# Substitutions in a minibinder against a Petrotoga NlpC/P60 protein

The target was an NlpC/P60 domain-containing protein from Petrotoga, possibly represented here by a single domain. Its site combined strands, a helical stretch and neighbouring loops. All structures and binding effects described here were computed, not measured in a laboratory.

Target sequence: MAGGGSDYNRDCSRFIMDIFKCFGVYLPRDSKYQEIMTPAERTSFPQQTEERKIILDGLKTGDILFMKGHVMMYLGKFGNEYYVIHQGAGFKQKKPNGDLENFDIHGTFIMPLSVYTLNSSTTYLDSLSSAVKITQGLKI

Starting binder, 65 residues: DRRRLAIIVIRPANEDEYKVTVMVFERDDDDDGARYIVRETTKRMRKDATFEELLELIKDFLKEN

Modelled complex:
Amino acid sequence: MAGGGSDYNRDCSRFIMDIFKCFGVYLPRDSKYQEIMTPAERTSFPQQTEERKIILDGLKTGDILFMKGHVMMYLGKFGNEYYVIHQGAGFKQKKPNGDLENFDIHGTFIMPLSVYTLNSSTTYLDSLSSAVKITQGLKI
Amino acid sequence: DRRRLAIIVIRPANEDEYKVTVMVFERDDDDDGARYIVRETTKRMRKDATFEELLELIKDFLKEN
């Protein structure tokens, strides 16, 4: 909600809409239908972090990652970190003193999955529920 | 060298550009996984940038400069 002469949320949404157009076929309109529709190519993430990384190693740029109530686009692995782009509230990261520091974004950002969600002591990586391979699930 | 990660926030700046704010974190030596911001910078990126250009931006910020 930036104040100014232009609607920053609308401009940022245009960029994200272009990125998330492959999501538009996928995302349900009505939660009453329990319509996080999952193509047959959906893969559930196991509990162990290292097994989650094995699944991520099998993804390509543009594949879709889900967590409860949230969707992200996988970008790739860089510097031993798995990166995504999404619209989100923000993240937390560990400070030198061990406490988690909040970074409120409320917008579009690229991040590694190793940072923490704002509402928990859990990383985004350990919060993932499933992945969808676009080349196998959405036939793009 | 130390393992780094980046957070890249993308906001509109004008009709042709995004304002890109980059926070680079480095891991503390104490091995508890604590992270410390070593750089925070703002740059401009054209709205017609490709995914490949975006990925190169990530790689550049993860390398020393």

The binder's first strand paired with the target backbone at Thr108 and Ile110, with its other strands and a helix lying alongside. A script chose the substitutions, and each mutant was compared with the baseline, the best design up to that point, initially the starting binder.

## I8L/Y18V/D32Q

I8L/Y18V/D32Q made the modelled interaction much weaker. On the binder's first strand, Leu8 still touched target Ile110. However, the smaller Val18 on the second strand lost target Phe15, and loop residue Gln32 lost the backbone hydrogen bond to target Lys94.

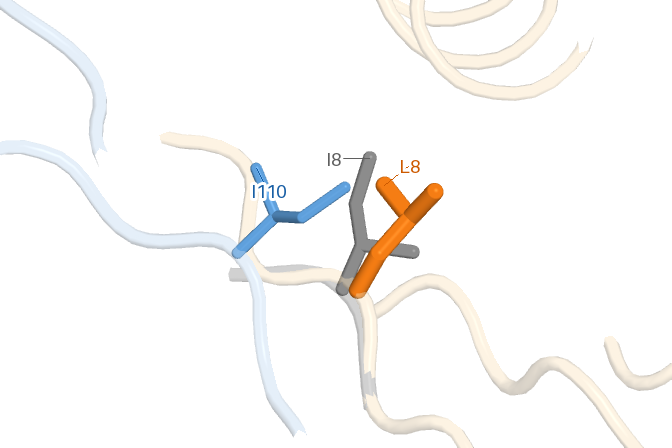
I8L beside target Ile110, with the old side chain gray, the new one orange and target residues blue. In every panel, a dashed line is a polar contact in that particular model; the text counts only contacts that most of the models share.

## R3H/P12V/Y18K

R3H/P12V/Y18K was predicted to be deleterious. Binder position 3 had no stable contact either way. Replacing first-strand Pro12 removed packing against target Tyr8, Asp11 and Cys12, while Lys18 lost target Phe15, suggesting that the original rings fitted this surface better.

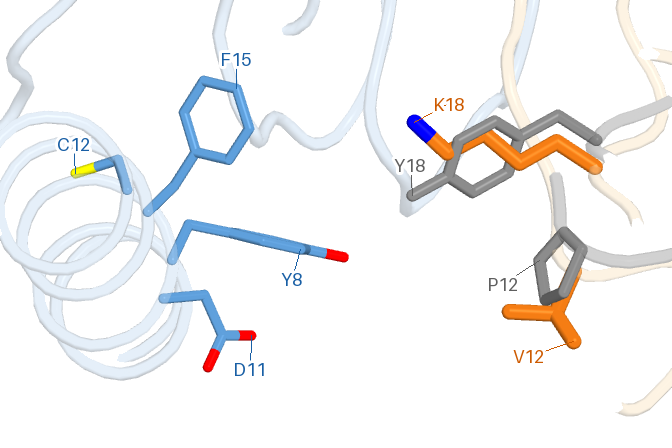
P12V and Y18K with target Tyr8, Asp11, Cys12 and Phe15.

## R4I/Y36F/F51Y

R4I/Y36F/F51Y scored far below the baseline. The binder's helical Phe51 had rested against target Ile19 and Met73, whereas Tyr51 met Thr61, perhaps because its hydroxyl suited that nonpolar patch poorly. Third-strand Phe36 exchanged target Pro96 for Phe103, and Ile4 lost only a glancing contact.

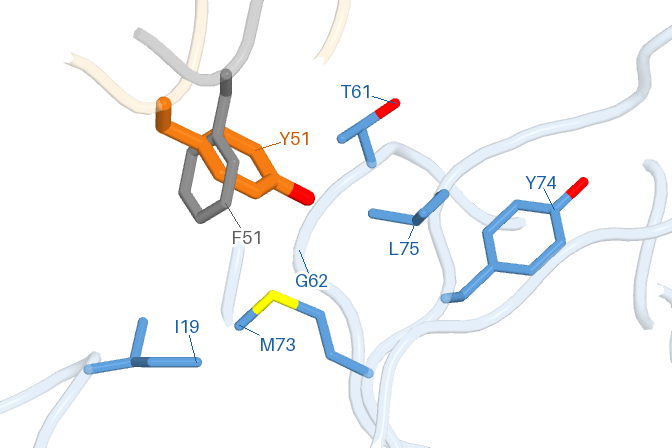
F51Y among target Ile19, Thr61, Met73 and their neighbours.

## R11I/P12F/K59Y

R11I/P12F/K59Y was predicted to be strongly deleterious. The original binder residues had contacted target Ile105, the Tyr8 region and Phe78, respectively. The mutant could not be placed reliably, so its contacts offered no explanation.

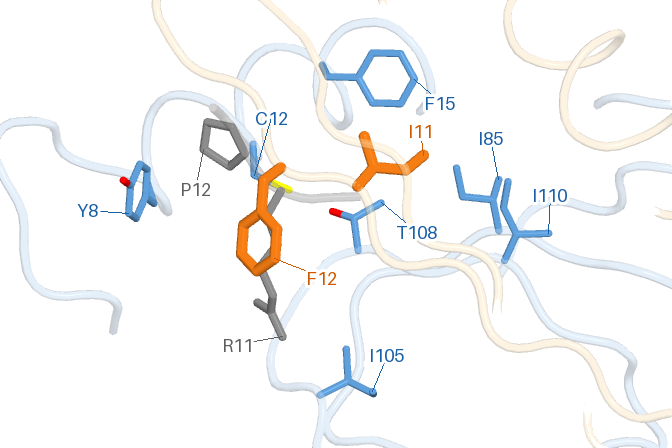
R11I and P12F overlaid on the earlier pose, near target Tyr8, Cys12, Phe15 and Ile105.

## L5D/V9A/F25D

With L5D/V9A/F25D, the modelled interaction weakened sharply and the binder shifted. First-strand Asp5 put a negative charge beside target Glu81, probably causing repulsion where leucine had packed. Second-strand Asp25 lost the ring's contacts with target Gln93 and Phe103, although Ala9 still reached target Ile105.

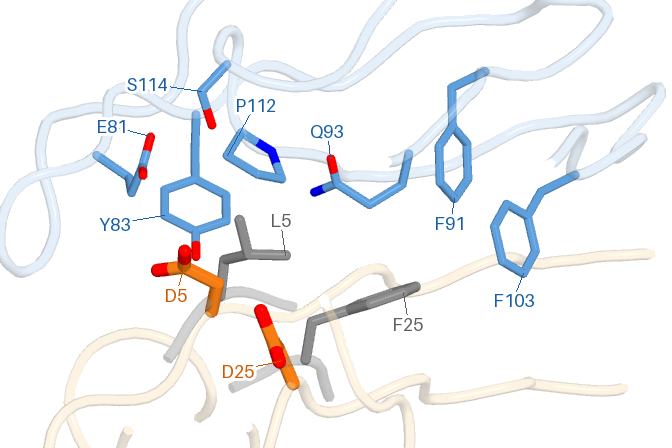
L5D and F25D near target Glu81, Gln93, Phe103 and Pro112.

## L5V/D28L/R35L

L5V/D28L/R35L was predicted to be neutral, and the baseline stayed. Binder Val5 retained its packing, and loop residue Leu28 reached target Pro96. Third-strand Leu35 kept its backbone bond to target Lys94 but gave up the salt bridge to Glu81. Binder Arg27 took over that bridge, possibly compensating.

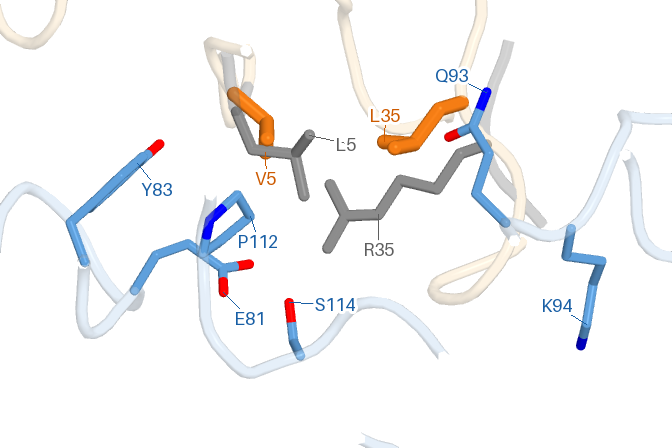
R35L and L5V near target Glu81, Gln93, Lys94 and Pro112.

## V9F/Y18W/R35Q

V9F/Y18W/R35Q scored below the baseline. Binder Phe9 still touched target Ile105, but Trp18 lost Phe15. Binder Arg27 again bridged to target Glu81, yet Gln35, unlike Leu35, lost both the Gln93 packing and the Lys94 backbone bond, which may have mattered more.

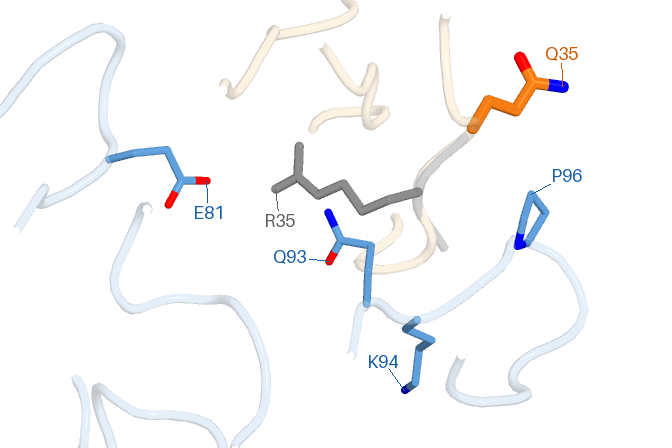
R35Q with target Glu81, Gln93, Lys94 and Pro96.

## R4L/I10V/F25I

R4L/I10V/F25I left the modelled interaction far weaker. Binder Leu4 made no lasting contact, Val10 stayed paired with target Thr108, and Ile25 traded target Gln93 for Phe91. The pose moved and binder Ala6 lost its hydrogen bond to target Tyr83, so even conserved hydrophobicity did not preserve the fit.

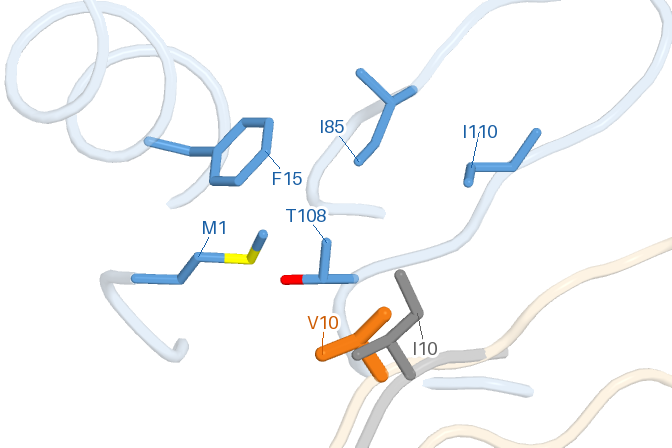
I10V near target Phe15, Ile85, Thr108 and Ile110.

## R3N/A6V/D32P

R3N/A6V/D32P scored level with the baseline and was not kept. Binder Asn3 stayed clear of the target, while first-strand Val6 added packing against target Tyr83. Pro32 lost the bond to target Lys94, which was therefore apparently dispensable or offset.

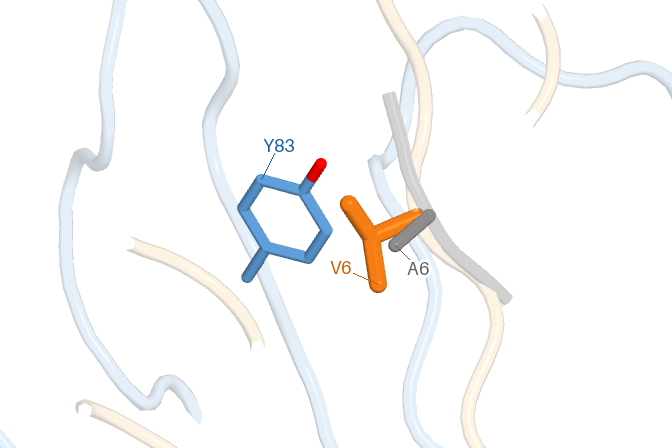
A6V beside target Tyr83.

## L5F/D28E/A34D

L5F/D28E/A34D was predicted to be highly deleterious. In a shifted pose, the bulkier binder Phe5 left target Glu81 and Pro112 for Phe91, Phe103 and Met111. Loop residue Asp34 gained a salt bridge to target Lys95, but binder Arg35 lost its own, and Glu28 found no partner.

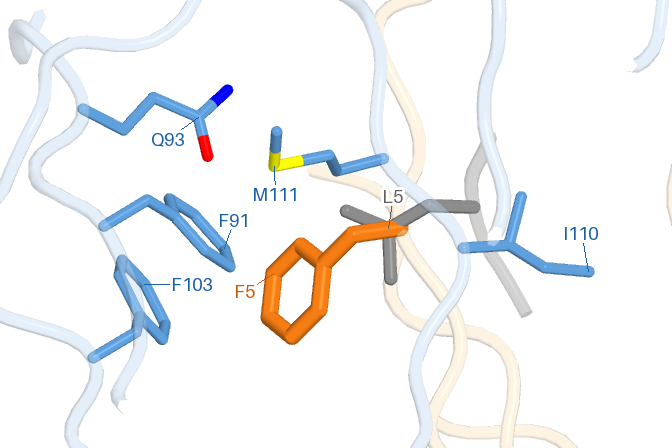
L5F near target Phe91, Phe103 and Met111, with the old binder overlaid on the new pose.

## I8G/P12A/D28E

The modelled interaction got weaker with I8G/P12A/D28E. Binder Gly8 maintained backbone pairing with target Ile110 but had no side chain to pack against it. Ala12 shed the proline's contacts and Glu28 added none, so reduced packing was a plausible cause.

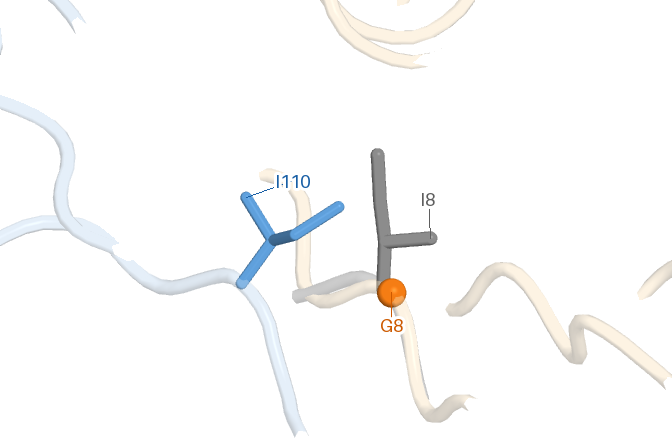
I8G beside target Ile110.

## R4D/A34G/I58E

R4D/A34G/I58E ranked below the baseline, with an altered pose. Binder positions 4 and 34 had only grazed the target. In the helix, Glu58 lost isoleucine's packing against target Phe78 and Ile110, probably because a carboxylate is costly to bury against nonpolar groups.

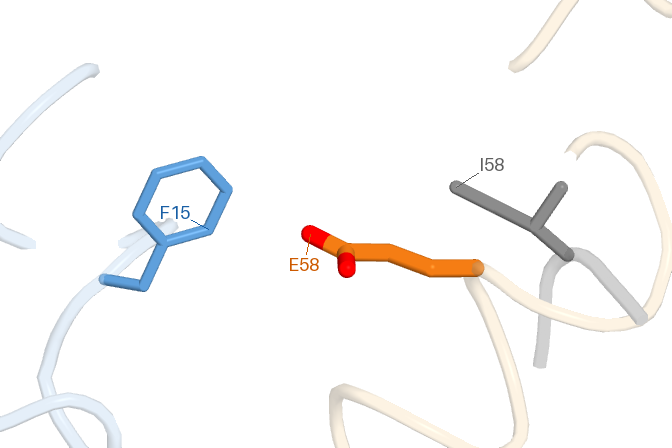
I58E and target Phe15, with the old binder overlaid on the new pose.

## I8Q/D32S/A34P

I8Q/D32S/A34P greatly weakened the modelled interaction. Binder Gln8 still touched target Ile110, but brought a polar amide to a hydrophobic partner. Pro34 packed against target Pro96, while both Ser32 and Arg35 lost their backbone bonds to target Lys94.

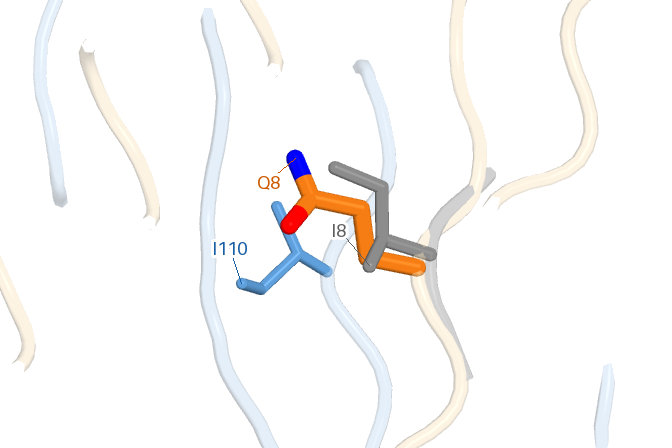
I8Q next to target Ile110.

## L5T/I8Q/D32Y

L5T/I8Q/D32Y scored well below the baseline. Binder Thr5 retained target Pro112 but not Glu81, and Gln8 again met target Ile110. As the pose shifted, Tyr32 and Arg35 both let go of target Lys94, suggesting disruption beyond the first strand.

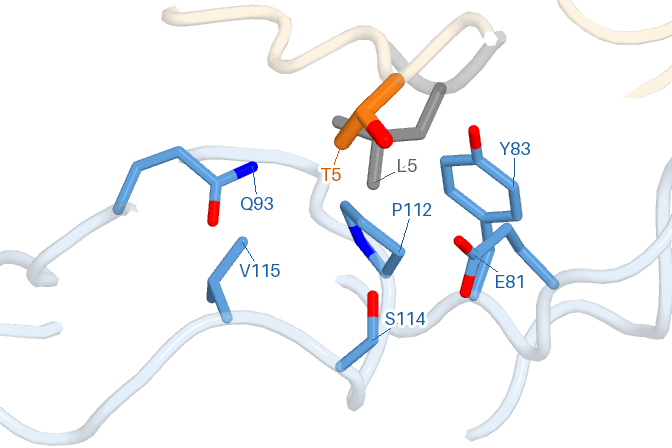
L5T near target Glu81, Tyr83 and Pro112.

## R35A/K59E/L62I

R35A/K59E/L62I was predicted to be beneficial and became the baseline. Binder Ala35 preserved the contacts with target Gln93 and Lys94, while Arg27 took over Glu81. In the helix, Glu59 and Ile62 still packed against target Phe78. Binder Ile7 and Tyr18 gained target Pro112 and Ile16, respectively, hinting at a closer fit, though no single substitution could be credited.

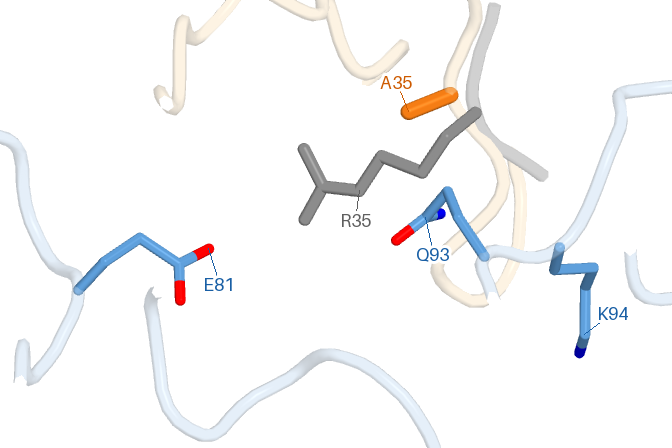
R35A with target Glu81, Gln93 and Lys94.

## R11Y/T50E/E59Y

R11Y/T50E/E59Y scored far below the new baseline. Binder Tyr11 kept the bond to target Ile105, and Tyr59 still touched target Phe78. Just before the helix, however, Glu50 lost threonine's packing and backbone bond with target Arg14, possibly loosening that edge.

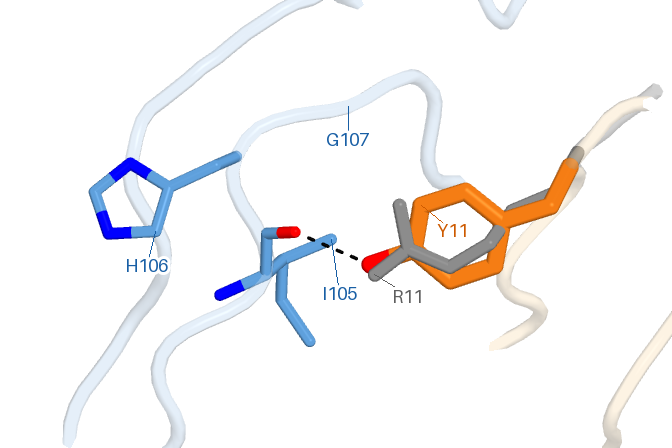
R11Y beside target Ile105, His106 and Gly107.

## D32I/A49E/F51L

D32I/A49E/F51L weakened the modelled interaction. Binder Ile32 lost the salt bridge and hydrogen bond to target Lys94, and loop residue Glu49 lost backbone pairing with target Ile16. Leu51 settled against target Phe23 and Thr61, without the backbone bonds that Phe51 had made to Ser13 and Arg14.

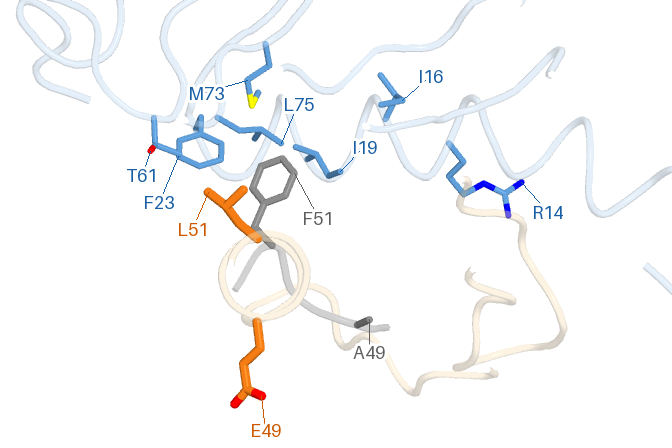
F51L and A49E near target Arg14, Ile16, Phe23 and Thr61.

## I8L/R11E/D48T

I8L/R11E/D48T was predicted to be strongly deleterious. Binder Glu11 lost the hydrogen bond to target Ile105, and loop residue Thr48 lost target Phe15. Leu8 kept its contacts with target Ile110, which left its role unexplained.

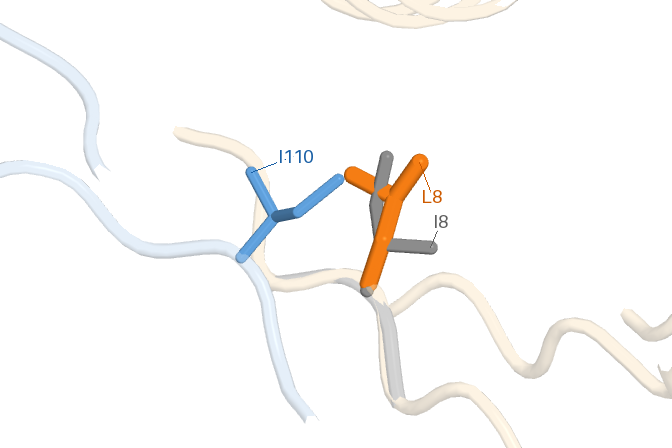
I8L against target Ile110.

## R2H/R27K/F51L

R2H/R27K/F51L strengthened the modelled interaction and was kept. Binder His2 merely brushed target Gly79 and Asn80, while second-strand Lys27 preserved the Glu81 salt bridge and Asp31 gained one with target Lys94. This time Leu51 retained the backbone bond to target Arg14, suggesting that its effect depended on the accompanying substitutions.

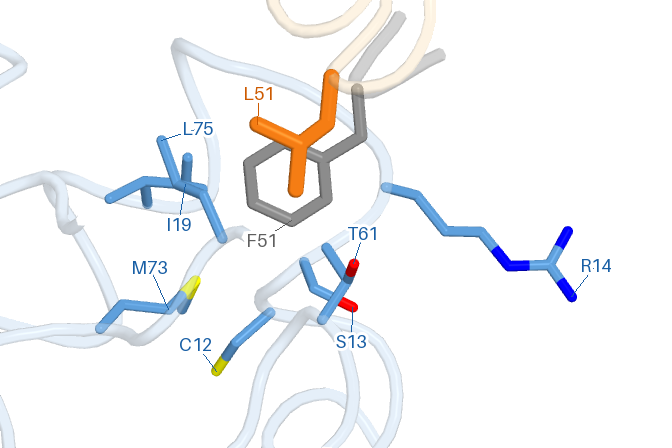
F51L near target Ser13, Arg14 and Thr61.

## What the target wants from a binder

The best design by prediction carried R2H/R27K/R35A/F51L/K59E/L62I.

Final sequence: DHRRLAIIVIRPANEDEYKVTVMVFEKDDDDDGAAYIVRETTKRMRKDATLEELLELIEDFIKEN

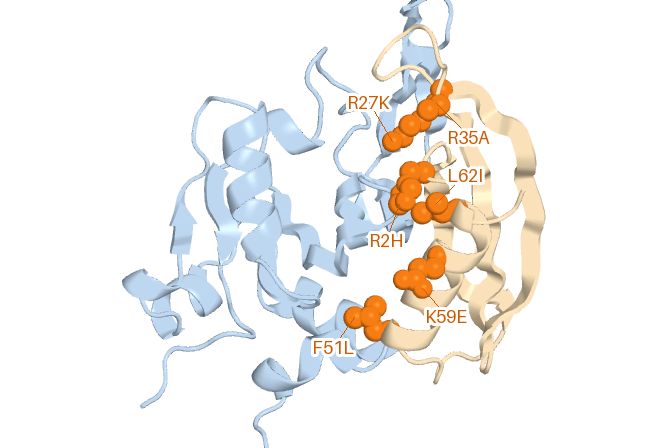
The final complex, with the target pale blue, the binder pale orange and side chains that differ from the start as orange spheres.

Substitutions were always tested in groups, so preferences at single positions remained inferences. The predictions favored a hydrophobic first strand, with binder Ile8 and Ile10 paired to target Ile110 and Thr108, and Arg11 bonded to Ile105. Every mutant that replaced binder Ile8, Arg11, Tyr18 or Phe25 scored lower, even with similar side chains. Binder position 5 tolerated leucine or valine near target Pro112.

They also favored a positive charge facing target Glu81, supplied by binder Arg27 or Lys27, and a residue at binder position 35, such as alanine, that preserved backbone pairing with target Lys94. On the helix, nonpolar Leu54, Leu55, Ile58 and Ile62 covered the target surface around Phe78 and Ile110, with phenylalanine or leucine at position 51 paired to target Arg14.

The predictions disfavored acids at binder positions 5, 25 and 58, and changes that shifted the pose or broke the backbone bonds at positions 35, 49 and 50.